# Substitutions in a minibinder against a bacterial VRR-NUC domain-containing protein

The target, a bacterial VRR-NUC domain-containing protein: MRERDIQALIKQYLQLKGWFVVKIHQSLGSYRGIADLYALKDGEHVWIEVKTPKGRTSKYQERFKEEIESHGGRYIVARGIEDLQKAGL

The starting minibinder: MSKEDIKGMAENALSLAKEGNMDVDEKAIKKAADKAIKAFEKAGSEEEKKKVMQGLFDSLASIFASYSDKAYKIFYSFMYPIFRAILQ

Modelled complex:
Amino acid sequence: MRERDIQALIKQYLQLKGWFVVKIHQSLGSYRGIADLYALKDGEHVWIEVKTPKGRTSKYQERFKEEIESHGGRYIVARGIEDLQKAGL
Amino acid sequence: MSKEDIKGMAENALSLAKEGNMDVDEKAIKKAADKAIKAFEKAGSEEEKKKVMQGLFDSLASIFASYSDKAYKIFYSFMYPIFRAILQ
Repeated sequence: MRERDIQALIKQYLQLKGWFVVKIHQSLGSYRGIADLYALKDGEHVWIEVKTPKGRTSKYQERFKEEIESHGGRYIVARGIEDLQKAGL
Repeated sequence: MSKEDIKGMAENALSLAKEGNMDVDEKAIKKAADKAIKAFEKAGSEEEKKKVMQGLFDSLASIFASYSDKAYKIFYSFMYPIFRAILQ
């Protein structure tokens, strides 16, 4: 299954659970390490990085994760819907 | 930082408005991006380029704020981490 297919499934799942979901455009020049999706529900904001089963987190993704978490946000790496469920979504 | 970052901020702002059913001034978003691109092309230092990006962020924030306080808060929560990533 391609990463974009997993991303679409995750977006659909979150929308069905009542999340406002935005796909982040990532064709930006120096734009490095941002997540694939942003989700909002009841004041909770969650950034989701979608990976294939063997995908690894880059140092740029770790920097973005740190930025999100330092401001009280939530950052999740998901390889499927199960990872979201394990995180309580 | 590049002009693509400016285009990306504008595209993400438009996507946020669409997904959130916020009828913000989309022409103003595009105008702010065009102005930022022109200023970016004239910028001679990294510090000047950062000021251009800050100006773009502030302009976009104001556009969402003009729609509603809730829209501003959503915009800030969404765009600020992206903006910070661009400056780093």

All structures and binding effects described here are computed predictions, not measurements.

## 1. Binder positions 8 and 82

With tryptophan in place of Gly8 and proline in place of Ile82, the mutant is far less likely to bind, by the model. In the starting design, our first baseline, Gly8 in helix 1 grazes the target's Leu28, and Ile82 in helix 4 rests against the target's Tyr31 and Trp47. The mutant cannot be placed reliably. Tryptophan may be too bulky, or a proline directly after the binder's Pro81 may distort the helix. Neither substitution is kept.

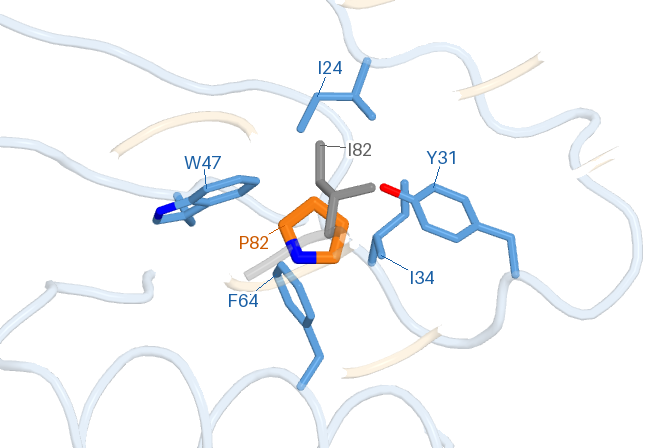
Proline in place of Ile82, overlaid on the earlier pose near target Tyr31, Ile34 and Trp47, with the old side chain gray, the new one orange and target residues blue. The close-ups each come from a single predicted structure, whose polar contacts are dashed; some don't hold up in repeat predictions, and the text doesn't count them.

## 2. Binder position 8

Methionine in place of Gly8 brings a large predicted gain. Glycine has no side chain to offer, whereas methionine lies along the target's loop at His25, Gln26 and Ser27, probably filling empty space. The binder's Met1 and Asp5 lose their hydrogen bonds to target Ser30, and Asp5 gains a salt bridge to target Arg32. This mutant becomes the baseline.

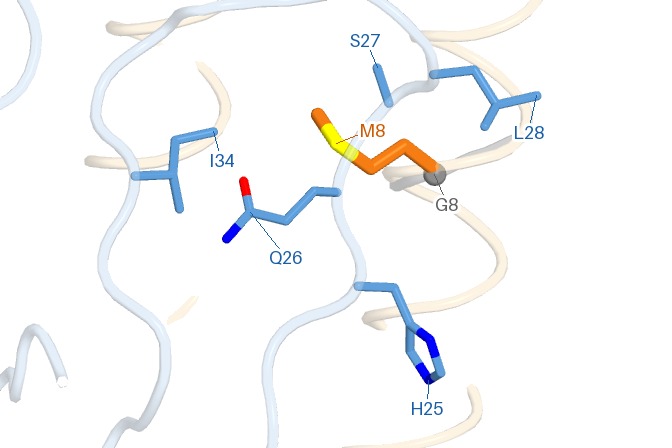
Methionine in place of Gly8, with target His25 through Leu28 and Ile34.

## 3. Binder positions 11 and 19

Aspartate in place of Glu11, together with leucine in place of Glu19, is predicted to impair binding severely. In the baseline, these helix 1 glutamates lean on the target, Glu11 on His25 and Glu19 on the strand residues Phe20 and Val22. No dependable pose emerges for the mutant. Aspartate shortens the reach and leucine removes a charge, but their effects cannot be separated. The baseline stands.

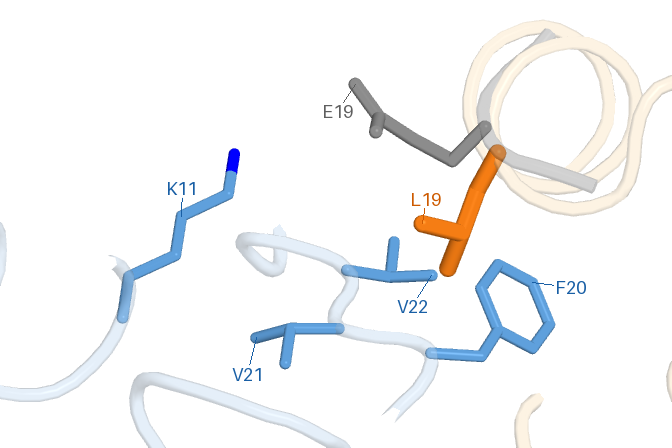
Leucine in place of Glu19, overlaid on the earlier pose near target Lys11, Phe20 and Val22.

## 4. Binder positions 15 and 16

A mutant with alanine in place of Ser15 and phenylalanine in place of Leu16 is more likely to bind, by the model. Ser15 hydrogen-bonds to target His25, while alanine only brushes Val22, Lys23 and His25. Phenylalanine keeps leucine's contact with target Phe20. Alanine's preference for helices, or the meeting of aromatic rings, may outweigh the lost bond, though neither is tested alone. Both substitutions enter the baseline.

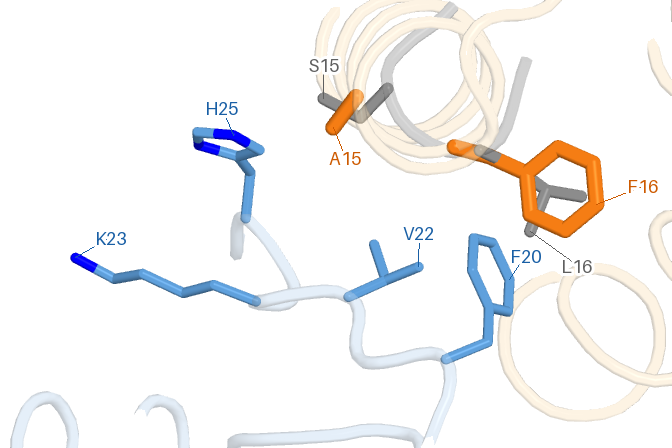
Alanine in place of Ser15 and phenylalanine in place of Leu16, with target Phe20, Val22, Lys23 and His25.

## 5. Binder positions 5 and 11

Glutamate in place of Asp5 and asparagine in place of Glu11 produce a large predicted loss. Baseline Asp5 hydrogen-bonds to target Ser27 and pairs with Arg32, while Glu11 lies against His25. The mutant's position on the target is uncertain. Glutamate keeps the charge but may be too long for that arrangement, and asparagine may be too short to cover His25. Both are discarded.

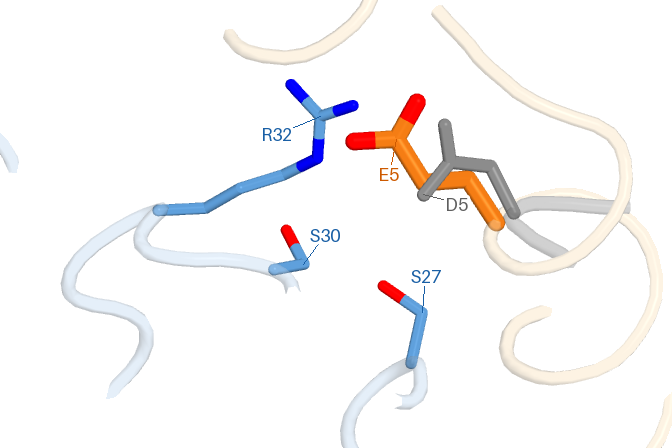
Glutamate in place of Asp5, overlaid on the earlier pose near target Ser27, Ser30 and Arg32.

## 6. Binder positions 8 and 16

Putting glycine in place of Met8 and leucine in place of Phe16 is predicted to impair binding greatly. Both restore starting residues. Leucine still meets target Phe20, but glycine gives up the contacts with target His25, Gln26 and Ser27, and the bridge from binder Asp5 to target Arg32 disappears. Given mutant 2, losing methionine is probably the main cause. The baseline keeps Met8 and Phe16.

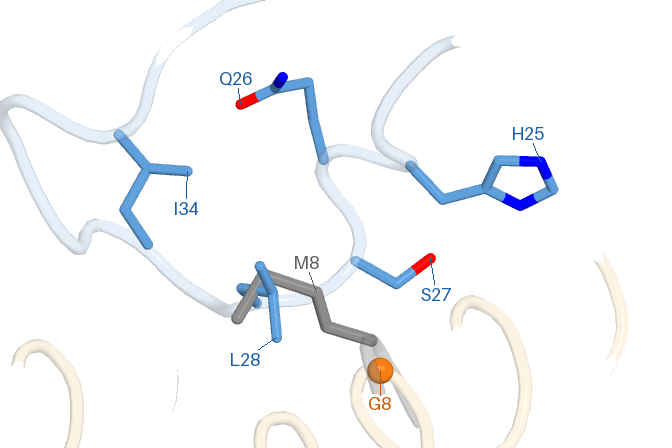
Glycine in place of Met8, with target His25 through Leu28 and Ile34.

## 7. Binder positions 4 and 84

With tyrosine in place of Glu4 and alanine in place of Arg84, the predicted loss is large. Glu4 skims target Ser27, and tyrosine adds only a faint touch on Leu28. In helix 4, Arg84 lies against the target's helical Glu67 and forms a salt bridge with it, whereas alanine makes no lasting contact. The missing charge pair is a plausible cause, although tyrosine may contribute. The baseline is retained.

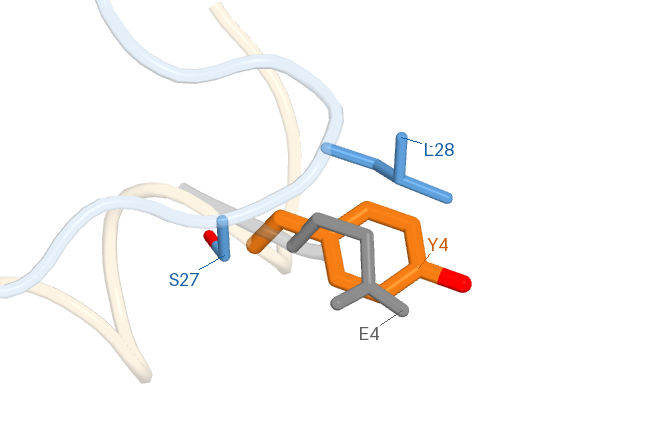
Tyrosine in place of Glu4, with target Ser27 and Leu28.

## 8. Binder position 77

Proline in place of Ser77 leaves predicted binding about the same. Serine, in helix 4, makes only glancing contact with target Tyr38, His45 and Trp47, and proline just reaches Tyr38 and Trp47. The binder's Phe16 also picks up target Val22. Proline often disrupts helices, but this peripheral site seems to accommodate it. With no clear gain, the baseline keeps serine.

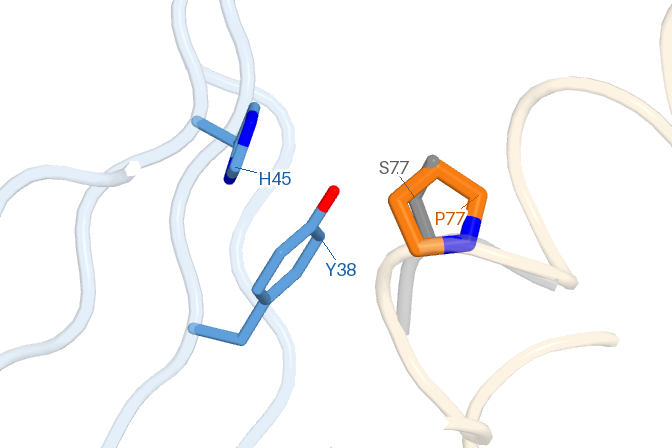
Proline in place of Ser77, with target Tyr38 and His45.

## 9. Binder positions 11 and 88

The mutant carrying isoleucine in place of Glu11 and isoleucine in place of Gln88 is much less likely to bind, by the model. Position 11 leaves target His25 and instead grazes target Glu82, suggesting that the binder has shifted. At the binder's tail, glutamine's light contacts with target Arg32, Arg63 and Glu67 vanish. A branched, nonpolar side chain may suit either polar setting poorly. Neither isoleucine is kept.

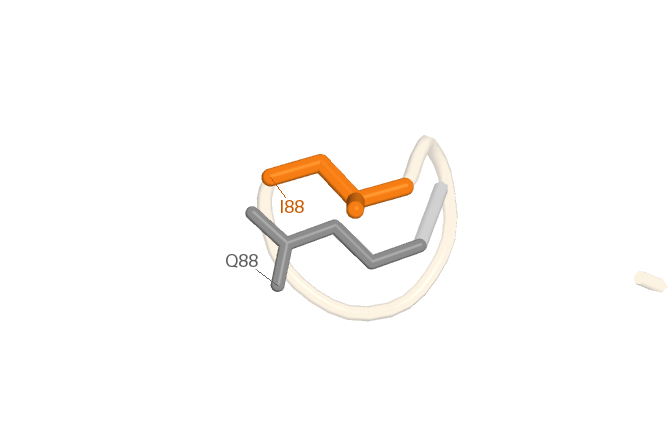
Isoleucine in place of Gln88, with the old binder overlaid on the new pose and no target residue near enough to draw.

## 10. Binder positions 12 and 77

Glutamine in place of Asn12, combined with histidine in place of Ser77, gives a large predicted loss. Asn12 nestles against target His25 and hydrogen-bonds to its backbone, while Ser77 sits at the fringe near target Trp47. The model finds no trustworthy arrangement for the mutant. A backbone partner has little freedom to move, so the longer glutamine may overshoot it, though histidine could also crowd its neighbors. The baseline holds.

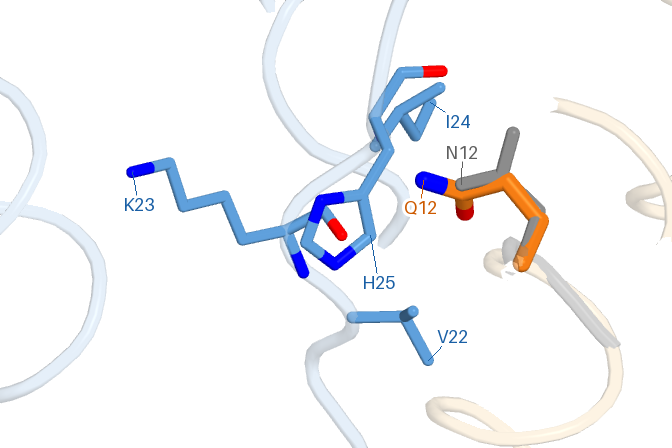
Glutamine in place of Asn12, overlaid on the earlier pose near target Val22 through His25.

## 11. Binder positions 11 and 77

Lysine in place of Glu11, with proline in place of Ser77, is predicted to improve binding. Lysine lies against target His25 as glutamate does, proline only brushes target Trp47, and the binder's Glu4 now settles against target Leu28. Since proline alone is neutral in mutant 8, lysine probably supplies the gain, by itself or in concert with proline. The contacts do not show why reversing the charge helps. Both substitutions are carried forward.

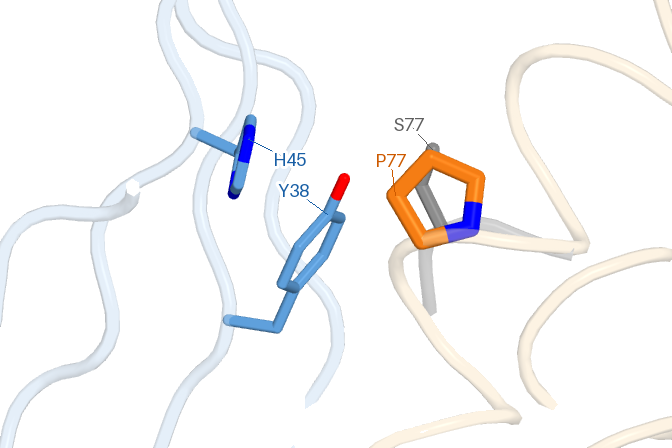
Proline in place of Ser77, shown beside target Tyr38 and His45.

## 12. Binder positions 4 and 5

Serine in place of Glu4 and valine in place of Asp5 make the mutant less likely to bind, by the model. Serine loses the contact with target Leu28 and only skims Ser27. Valine can form neither aspartate's hydrogen bond to Ser27 nor its salt bridge to Arg32. It meets target Tyr31 instead, as do the binder's Met8 and Ile86, while Met8 loses its baseline contact with target Ile34. The new packing apparently fails to compensate, and the baseline stays.

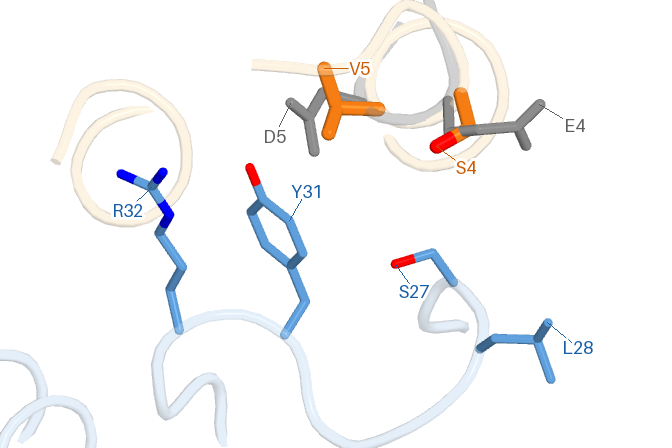
Serine in place of Glu4 and valine in place of Asp5, with target Ser27, Leu28, Tyr31 and Arg32.

## 13. Binder position 86

Phenylalanine in place of Ile86 results in a predicted loss. Ile86, in helix 4, rests against target Arg32 and makes a backbone hydrogen bond to it. Phenylalanine touches Arg32 and Ile34 but lacks that bond. In helix 1, Glu4, Asp5 and Met8 lose hold of target Leu28, Ser27 and Ile34, respectively. The larger ring may displace the loop that both helices contact, so the baseline keeps isoleucine.

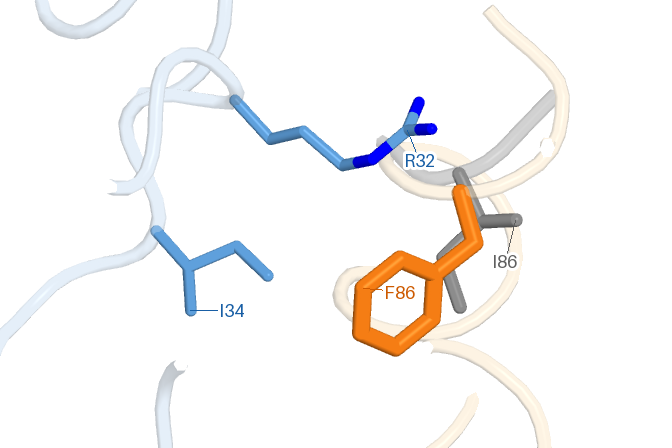
Phenylalanine in place of Ile86, with target Arg32 and Ile34.

## 14. Binder position 8

Leucine in place of Met8 is predicted to impair binding. It retains target His25 and Gln26 but misses Ser27 and Ile34. The binder's Glu4 parts from target Leu28 and Asp5 loses its bond to Ser27, although Phe16 gains target Val22. Both side chains are hydrophobic, so shape probably matters: methionine's unbranched, flexible chain reaches farther. Met8 remains.

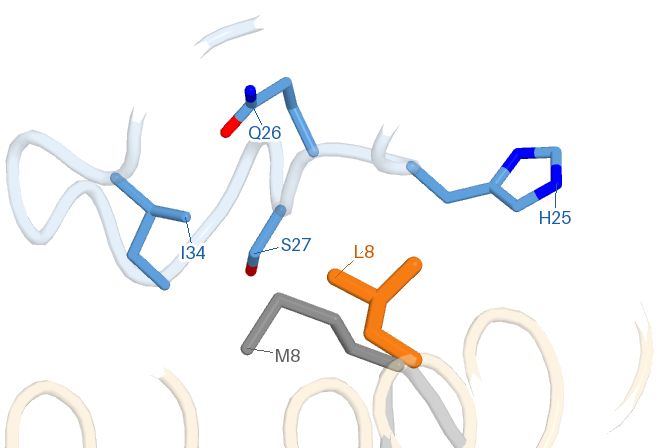
Leucine in place of Met8, with target His25, Gln26, Ser27 and Ile34.

## 15. Binder position 15

A large predicted loss follows from asparagine in place of Ala15. Alanine lightly touches target Val22 and His25, whereas asparagine has no consistent partner. Binder Glu4 also loses target Leu28, and Asp5 and Met8 both lose Ser27. Because serine and alanine both fit here, the site probably needs a small side chain. Light contact need not mean spare room. Alanine stays.

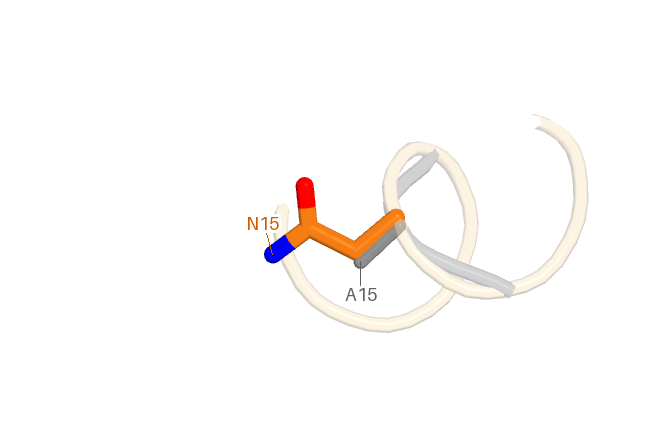
Asparagine in place of Ala15, with the old binder overlaid on the new pose and no target residue close enough to show.

## 16. Binder positions 5 and 88

With lysine in place of Asp5 and alanine in place of Gln88, the mutant is far less likely to bind, by the model. Lysine forfeits the bonds to target Ser27 and Arg32, merely grazing Tyr31, and its positive charge may be repelled by Arg32. Alanine drops the contact that baseline Gln88 makes with target Arg63. Binder Glu4, Met8 and Ile86 also lose interactions, with target Leu28, Ile34 and Arg32, respectively. Neither substitution is adopted.

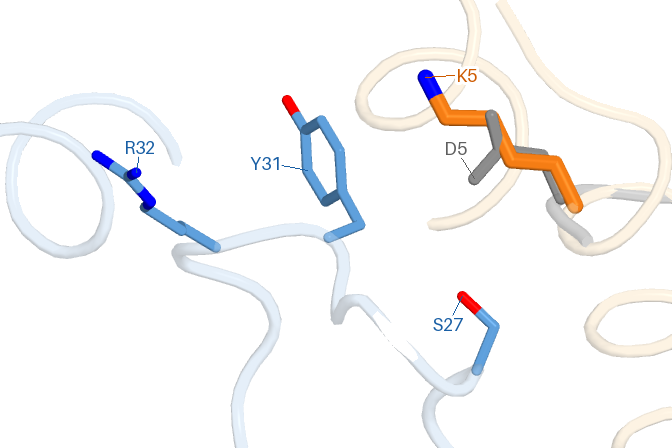
Lysine in place of Asp5, with target Ser27, Tyr31 and Arg32.

## 17. Binder positions 11 and 81

Arginine in place of Lys11 and glutamine in place of Pro81 are together predicted to impair binding sharply. Lys11 rests on target His25, and Pro81 tucks against the target's hydrophobic Trp47, Phe64 and Ile68. The mutant has no reliable pose. Arginine preserves the charge, so polar glutamine in that nonpolar patch is the likelier cause, though this is untested. The baseline is unchanged.

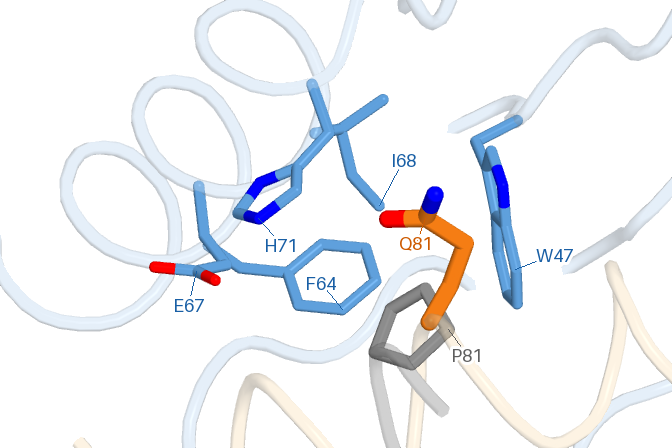
Glutamine in place of Pro81, with target Trp47, Phe64, Glu67, Ile68 and His71.

## 18. Binder positions 5 and 85

Glutamine in place of Asp5, alongside glutamate in place of Ala85, causes a large predicted loss. In the baseline, Asp5 engages target Ser27 and Arg32, and Ala85 fits against target Ile34 and Phe64. The model cannot settle the mutant on the target. Glutamine lacks the charge for a salt bridge, and glutamate may force bulk and charge into a snug hydrophobic site. Both are set aside.

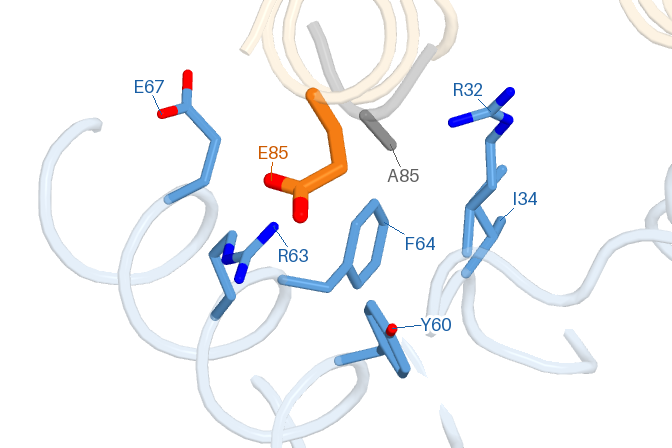
Glutamate in place of Ala85, overlaid on the earlier pose near target Ile34, Phe64 and Glu67.

## The final design and what the target favors

The best design overall is mutant 11: MSKEDIKMMAKNALAFAKEGNMDVDEKAIKKAADKAIKAFEKAGSEEEKKKVMQGLFDSLASIFASYSDKAYKIFYPFMYPIFRAILQ

It differs from the start by Met8, Lys11, Ala15, Phe16 and Pro77. It is far more likely to bind, by the model, and its interface is predicted with confidence.

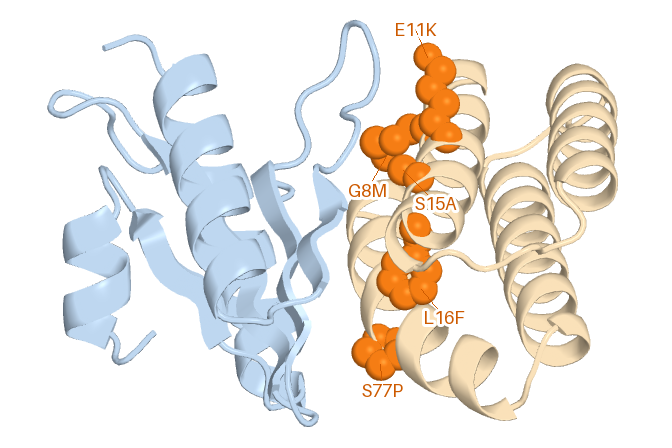
The final complex, with the target pale blue, the binder pale orange and side chains that differ from the start as orange spheres.

In binder helix 1, the predictions favor a long, flexible hydrophobic residue at position 8, reaching target His25 through Ser27 and Ile34, and a small residue at 15. Single substitutions support both preferences. Paired substitutions suggest keeping Asp5 for target Ser27 and Arg32, Asn12 for the His25 backbone, lysine at 11 against His25, and phenylalanine at 16 against Phe20. Binder Glu4 meets target Leu28, and Glu19 lies on target Phe20 and Val22 while pairing with the target's own Lys11.

In helix 4, the predictions favor nonpolar coverage, with compact residues at 81 and 85. Binder Ile74 and Phe78 cover target Leu40, Val22 and Tyr38, although neither is varied here. Pro81, Ile82 and Ala85 cover target Trp47, Phe64, Ile68 and Ile34. At the edge, Arg84 pairs with target Glu67, Ile86 holds Arg32 and the terminal Gln88 meets Arg63, while position 77 accepts serine or proline.

The predictions most directly disfavor glycine or leucine at 8, asparagine at 15 and phenylalanine at 86. Less certainly, since the evidence comes from paired substitutions, they argue against replacing Asp5, removing the charge at 84, or putting larger polar side chains at 81 and 85.